Scientist: The site on the transcriptional repressor NrdR is a stretch of nonpolar helical surface bordered by lysines and arginines. A binder has to cover the oily part while accommodating the charges around it. Our starting point is a minibinder of 64 residues.

Target sequence: MLCPYCRNAETRVVDKRDSADEPVSRRRRECTRCSKRFTTYERLEDLPIKVVKKDGSLQDYDRDKIKRGIRIASQKRLADENINSMVDDIEMKILNRKSTKVAASDIGRMVLTRLKSSDKIAYMRFASVFLDFSGIEEFKEELEKIK

Starting binder: QDEEILDRARRLVDRAEEDFRRRRRGMDDEEYLGRVARLLNRLMNILADGEDVEEDRRYIARLR

This is the structural model for those sequences.
């Protein structure tokens, strides 16, 4: 890896710090020429997950889609830190599955579970659209769940 | 504030259920579905506290 200060090609890891609760490795590097130190982060380039949509089609998993959906449902009610934490938790649940496929409906339920405990208005806004209600009884059932 | 919004939604649902129960037999399926759609739209407006949410709803629907 090139040194960001002098562009020397040789840098070495001098310390390694990993968080037990994140899929990210943090490394402290030192340039062999200028002796300056800098920090690098290692994470997976791509998650090997496909999402099965309602129509049966497959899409690549996209963290930003889920994040935007939650932000939209919550408007200004939830801080970005809370939304990121929810998405991190959902990703961990997806990665702990034995399959490389997950239904969009399963992801939506994971979102609803977390919204239910965080913001009842955001829960109802997300549920009323995502669950595609065809009758008033379904809306009422969701309202009863958040009493 | 949040409980007031949810209570408004609950009252609208309760009134609508009673009205549908009384009138369902005199109503064909297409009219029933139209009234349900309009009611769901009113409920969404209550939850949004009057803000326009058309694009937001379309985005969430695409996540399905």

How do the two fit together?

Colleague: Every structure and outcome here is a computed prediction, with no experimental check. The binder's first helix runs past the target's Ile121, Leu143 and Lys140. Its second covers the target's Val129 and Phe139, and its third lies against the target's Ile72, Phe126 and Phe130.

Scientist: Taking that binder as the current lead, what happens with serine in place of Gly26, in a loop?

Colleague: Predicted affinity stays about the same, so glycine remains. Neither residue makes a lasting contact with the target, and the added hydroxyl finds no partner there.

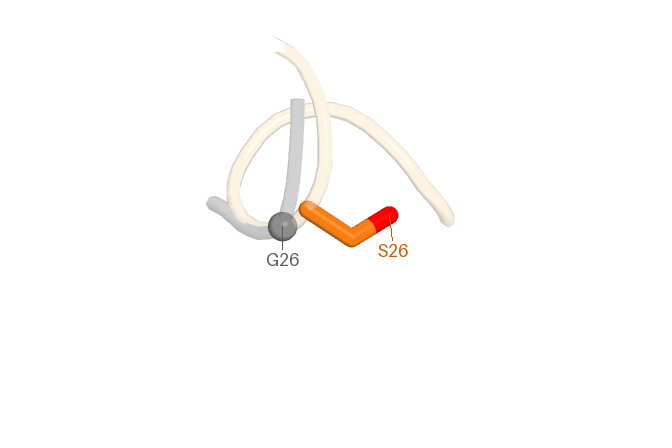
Serine (orange) in place of the binder's Gly26 (gray), with no target residue, otherwise blue, near enough to draw. Dashes in these pictures mark polar contacts in a single prediction; the text counts only contacts that most of the models share.

Scientist: And methionine in place of Ile60, in the third helix?

Colleague: The design is level by the score and is set aside. Isoleucine nestles among the target's Ile72, Ala73, Phe126, Val129 and Phe130. Methionine keeps most of these neighbours, trading Phe130 for Arg125, so this nonpolar patch seems to accept either shape.

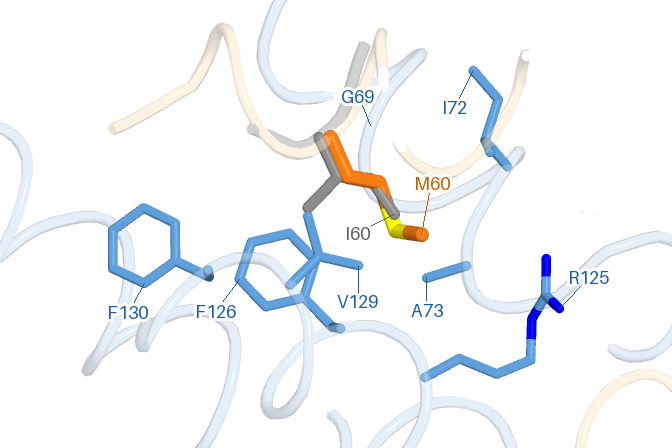
Methionine in place of Ile60, among the target's Ile72, Phe126, Val129 and Phe130.

Scientist: What about tyrosine in place of Leu40, in the second helix?

Colleague: It is predicted neither to improve nor to impair binding, and leucine stays. Both touch the target's Phe139, but tyrosine meets Ser128 and Val129 where leucine meets Phe133. The ring appears to redistribute contact without a net gain.

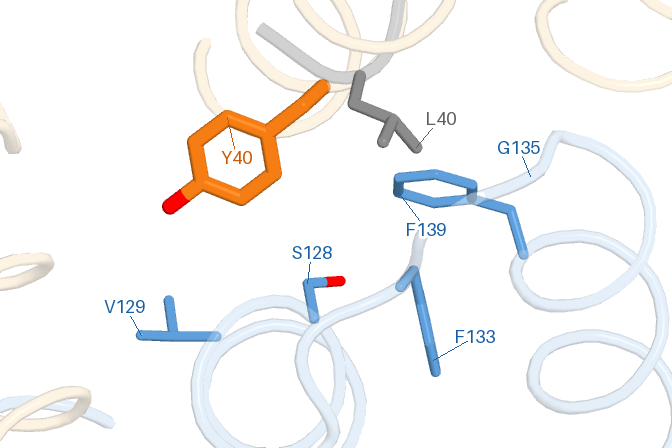
Tyrosine in place of Leu40, with the target's Ser128, Val129, Phe133 and Phe139.

Scientist: Further along that helix, how does tryptophan in place of Leu47 fare?

Colleague: Predicted affinity hardly moves, so the change is dropped. Leucine rests against the target's Met124, Arg125 and Phe139. The larger indole keeps Met124 and Arg125 and reaches Ile121 and Ser128, but gives up Phe139, which may cancel the benefit.

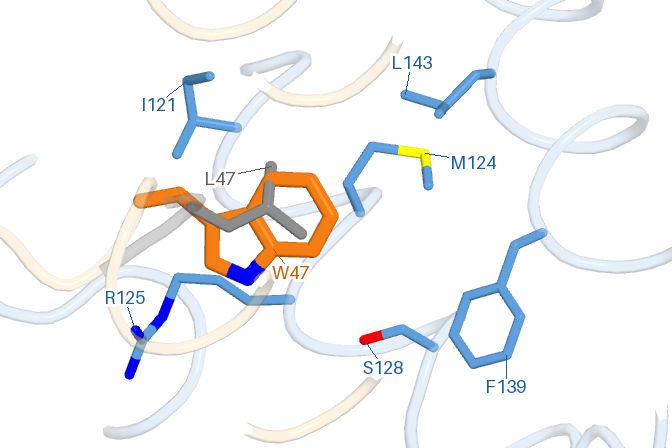
Tryptophan in place of Leu47, near the target's Ile121, Met124, Arg125, Ser128 and Phe139.

Scientist: And leucine in place of Met44, also in the second helix?

Colleague: Predicted affinity increases greatly, and this design becomes the current lead. Methionine touches only the target's Val129, whereas leucine lies against Arg125 as well. Elsewhere, the binder's Glu55 gains a salt bridge to the target's Arg68 and contact with Ile72, while the binder's Glu51 settles against the target's Gln75. A less flexible side chain may seat this whole region better.

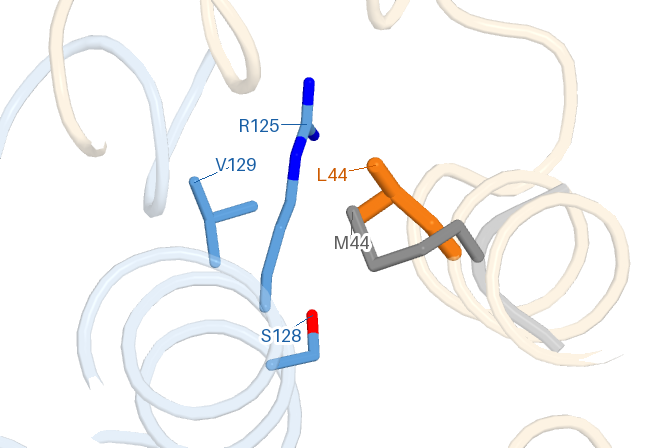
Leucine in place of Met44, beside the target's Arg125, Ser128 and Val129.

Scientist: With Leu44 carried forward, what does lysine in place of Glu51 do, in the loop before the third helix?

Colleague: That design is inferior by the score, so glutamate stays. Glutamate contacts the target's Gln75 and forms a salt bridge with Arg125. Lysine loses the bridge and only grazes Gln75. A positive charge probably sits poorly near the target's Lys76 and Arg125.

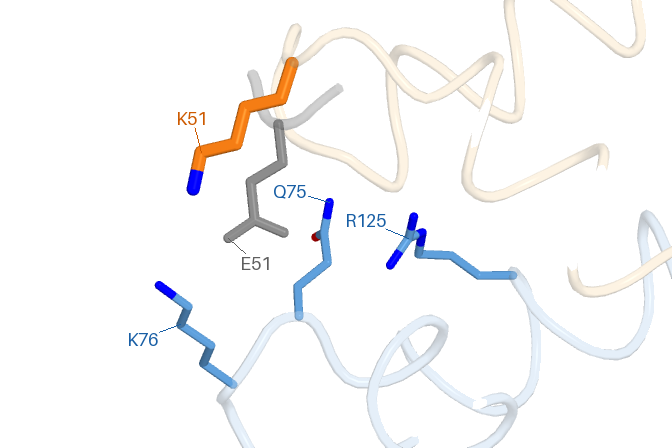
Lysine in place of Glu51, with the target's Gln75, Lys76 and Arg125.

Scientist: What about lysine in place of Arg10, in the first helix?

Colleague: It is predicted to impair binding severely, and arginine is kept. Both residues are positive and both lean on the target's Leu143, so the local contacts don't explain the result. Some distant contacts disappear, including that of the binder's Glu55 with the target's Ile72, but the connection is unclear.

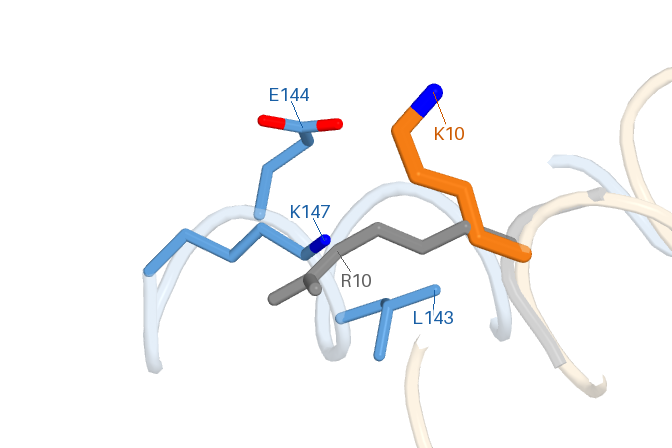
Lysine in place of Arg10, near the target's Leu143, Glu144 and Lys147.

Scientist: One turn along, how does glutamate in place of Asp14 compare?

Colleague: The two are about equal by the score, and the current lead stands. Aspartate forms a salt bridge with the target's Lys140, while the longer glutamate holds no stable contact. That bridge seems dispensable, perhaps because the binder's Glu17 also pairs with the same lysine.

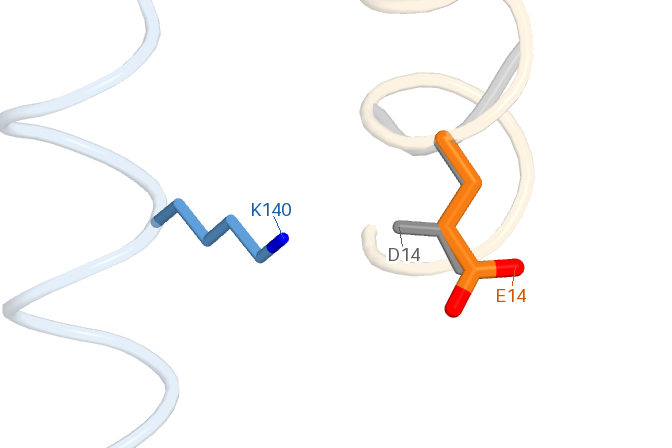
Glutamate in place of Asp14, beside the target's Lys140.

Scientist: And tryptophan in place of Leu6, early in that helix?

Colleague: Predicted affinity decreases, so leucine remains. Tryptophan keeps leucine's contacts with the target's Lys120, Ile121 and Ile146 and adds Met124 and Leu143. However, the binder's Asp14 loses its salt bridge, and its Glu51 no longer rests against the target's Gln75. Fitting the bulky ring may shift the binder at a cost elsewhere.

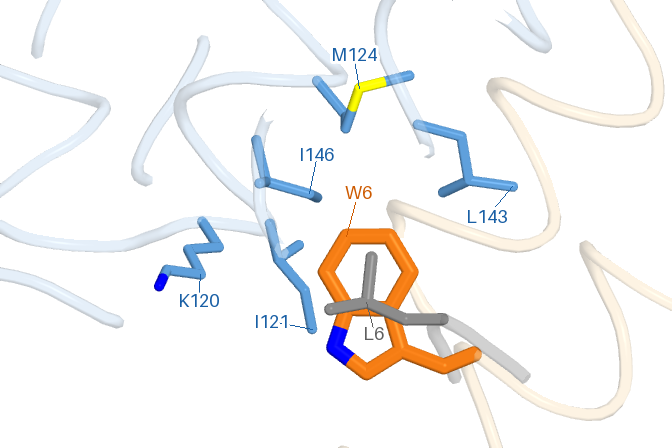
Tryptophan in place of Leu6, among the target's Lys120, Ile121, Met124, Leu143 and Ile146.

Scientist: At the end of the third helix, what comes of alanine in place of Arg62?

Colleague: This design is superior by the score and becomes the current lead. The backbone hydrogen bond to the target's Lys53 persists, and another forms to Lys65. The backbone of the binder's Arg64 also bonds to the target's Lys53, although the binder's Glu55 loses its salt bridge. Removing a positive side chain plausibly lets this end settle among the target's lysines.

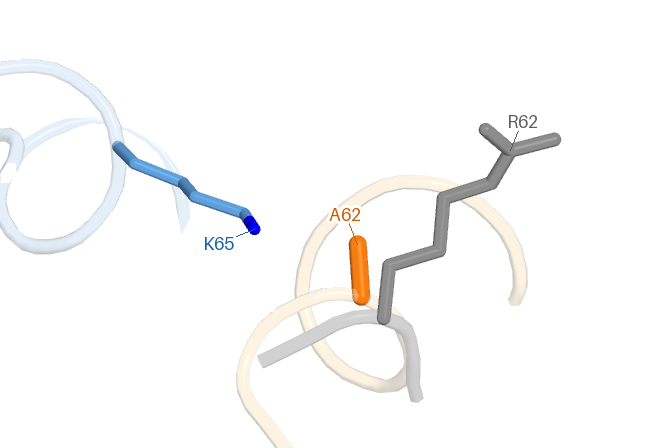
Alanine in place of Arg62, beside the target's Lys65.

Scientist: Building on Leu44 and Ala62, what about isoleucine in place of Asp56, in the third helix?

Colleague: The change is predicted to improve binding and joins the current lead. Aspartate contacts the target's Ile72 and forms a salt bridge with Arg125, whereas isoleucine merely brushes those residues and Val129. The target's Arg125 now hydrogen bonds to the backbone of the binder's Leu47 and Ala48. The binder's Glu51 loses its own bridge to that arginine but gains a hydrogen bond to the target's Gln75. The benefit may come from this rearrangement, or from no longer stripping water from a charge beside nonpolar surface.

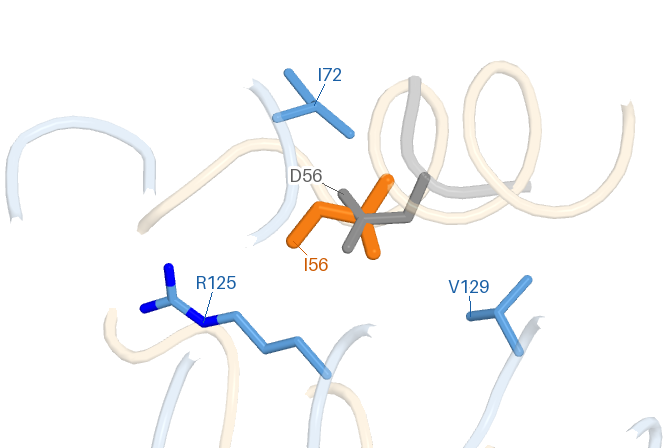
Isoleucine in place of Asp56, with the target's Ile72, Arg125 and Val129.

Scientist: Back in the first helix, how does glutamate in place of Arg10 do?

Colleague: Predicted affinity is essentially unchanged, and arginine stays. Glutamate still touches the target's Leu143 and gains a salt bridge to Lys147, but it also sits near the negative Glu144, so attraction and repulsion may offset each other. Given lysine's result in an earlier lead, charge alone cannot account for this position.

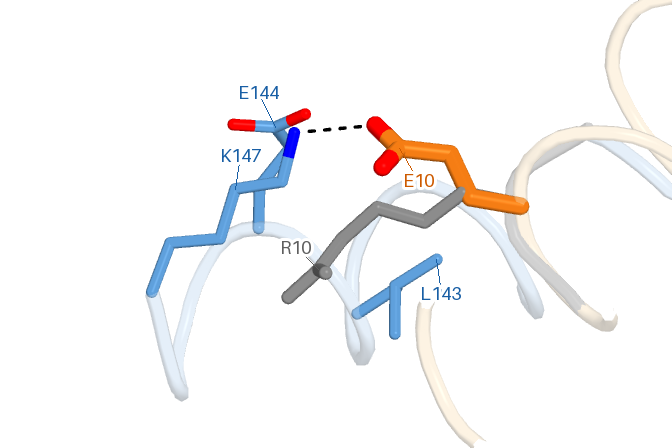
Glutamate in place of Arg10, near the target's Leu143, Glu144 and Lys147.

Scientist: And threonine in place of Val36, in the second helix?

Colleague: By the score it ties with the current lead, which keeps valine. Both side chains lie against the target's Gly135. Their branched shapes are similar, and the spot apparently tolerates a hydroxyl.

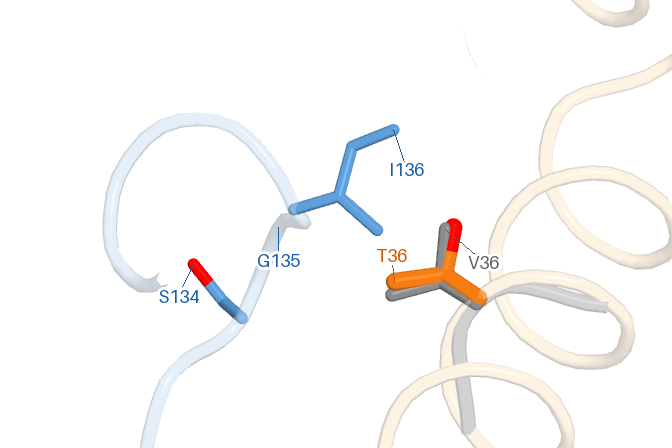
Threonine in place of Val36, beside the target's Ser134, Gly135 and Ile136.

Scientist: What does lysine in place of Arg57 do, in the third helix?

Colleague: It has little effect on predicted affinity and is not kept. Either residue only skims the target's Val129, so exchanging one long positive side chain for another probably matters little here.

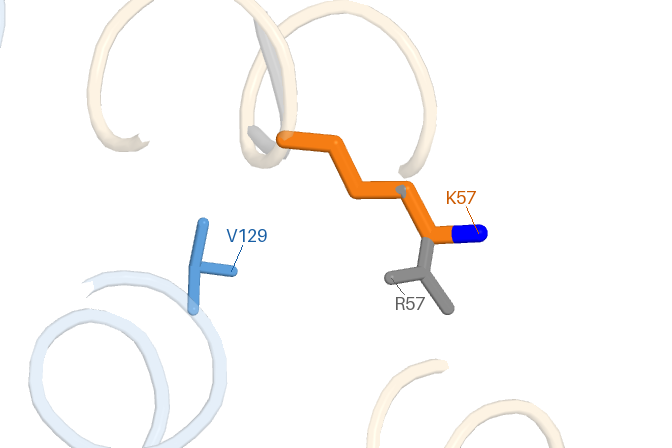
Lysine in place of Arg57, near the target's Val129.

Scientist: A turn further on, what about glycine in place of Ala61?

Colleague: Binding is predicted to be much the same, so alanine remains. Alanine makes only glancing contact with the target's Val129, as does glycine. The methyl group seems to contribute little to the interface.

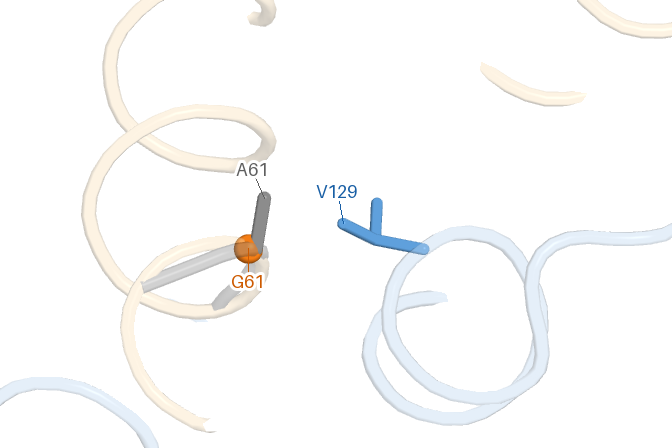
Glycine in place of Ala61, near the target's Val129.

Scientist: Returning to the second helix, how does phenylalanine in place of Leu44 fare?

Colleague: It is neither superior nor inferior by the score, and leucine stays. In the current lead, leucine touches the target's Val129, and the ring extends that contact to Arg125 and Ser128. Meanwhile, the binder's Glu51 loses its polar links to the target's Gln75 and Lys76. Both side chains are nonpolar and less flexible than methionine, which may be what suits this position.

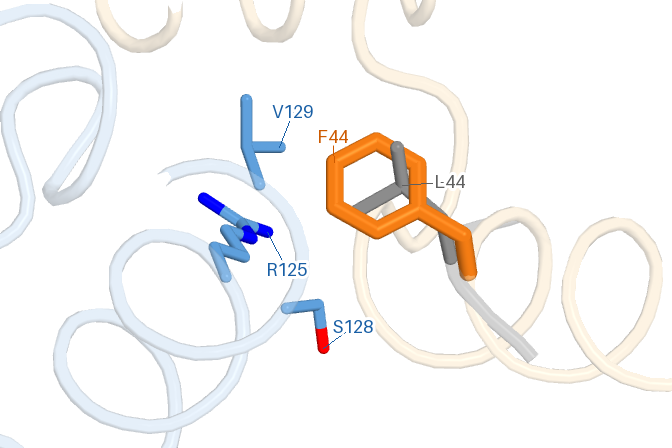
Phenylalanine in place of Leu44, beside the target's Arg125, Ser128 and Val129.

Scientist: And methionine in place of Leu40, in the same helix?

Colleague: Predicted affinity holds steady, so the change is left out. Methionine covers the target's Phe133 and Phe139 just as leucine does. Together with the tyrosine result, this suggests that several sizeable hydrophobic side chains can serve here.

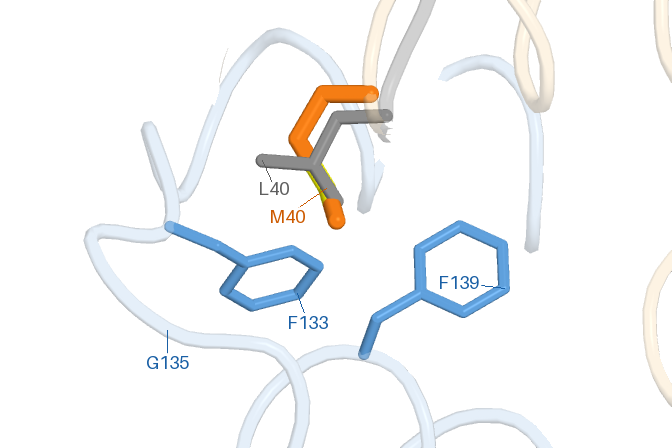
Methionine in place of Leu40, with the target's Phe133, Gly135 and Phe139.

Scientist: What about phenylalanine in place of Leu33, near the start of that helix?

Colleague: The designs are comparable by the score, and leucine is retained. Each residue makes only faint contact with the target's Ser134, so the ring seems to find no further surface to cover.

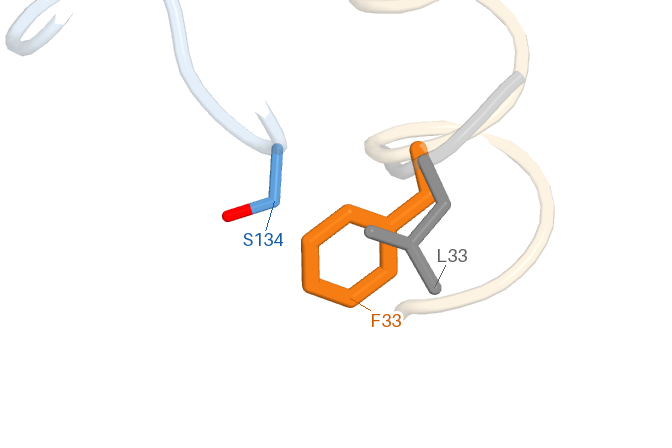
Phenylalanine in place of Leu33, near the target's Ser134.

Scientist: Which design is best overall?

Colleague: The one with leucine in place of Met44, isoleucine in place of Asp56 and alanine in place of Arg62. It is far superior to the start by the score, and its interface is predicted with confidence.

Final binder: QDEEILDRARRLVDRAEEDFRRRRRGMDDEEYLGRVARLLNRLLNILADGEDVEEIRRYIAALR

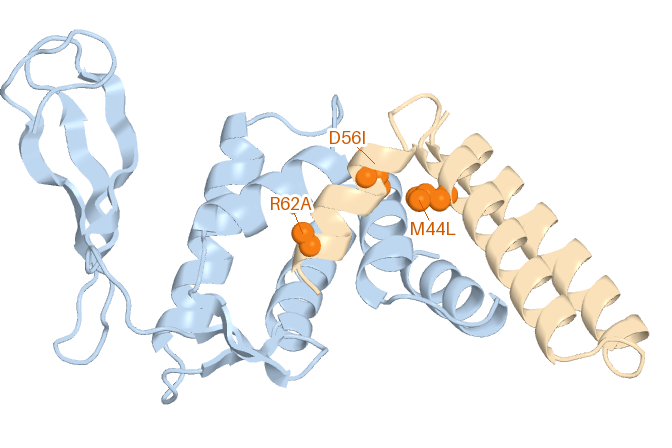
The final complex, with the target pale blue, the binder pale orange, and the binder's Leu44, Ile56 and Ala62 side chains as orange spheres.

Scientist: So what does this target want from a binder?

Colleague: The predictions favor a nonpolar face spanning all three helices. The binder's Leu6 covers the target's Ile121 and Ile146, while the binder's Leu40, Leu43 and Leu47 gather around the target's Phe139. The binder's Ile60 and Leu63 meet the target's Phe126 and Phe130. At binder position 44, leucine is strongly preferred to methionine, and phenylalanine does about as well as leucine.

Around that face, they favor side chains compatible with a positive rim. These are glutamate at binder position 51, near the target's Gln75 and Lys76, and a small neutral residue at 62, where the backbone bonds to the target's lysines. An acid is not always preferred, since isoleucine at 56 outranks a salt-bridged aspartate.

They argue against lysine at binder positions 51 and 10, though the latter is unexplained, and against tryptophan at 6. Larger rings at 33, 40, 44 and 47 bring no predicted gain, so extra bulk alone is a poor guide to a better binder here.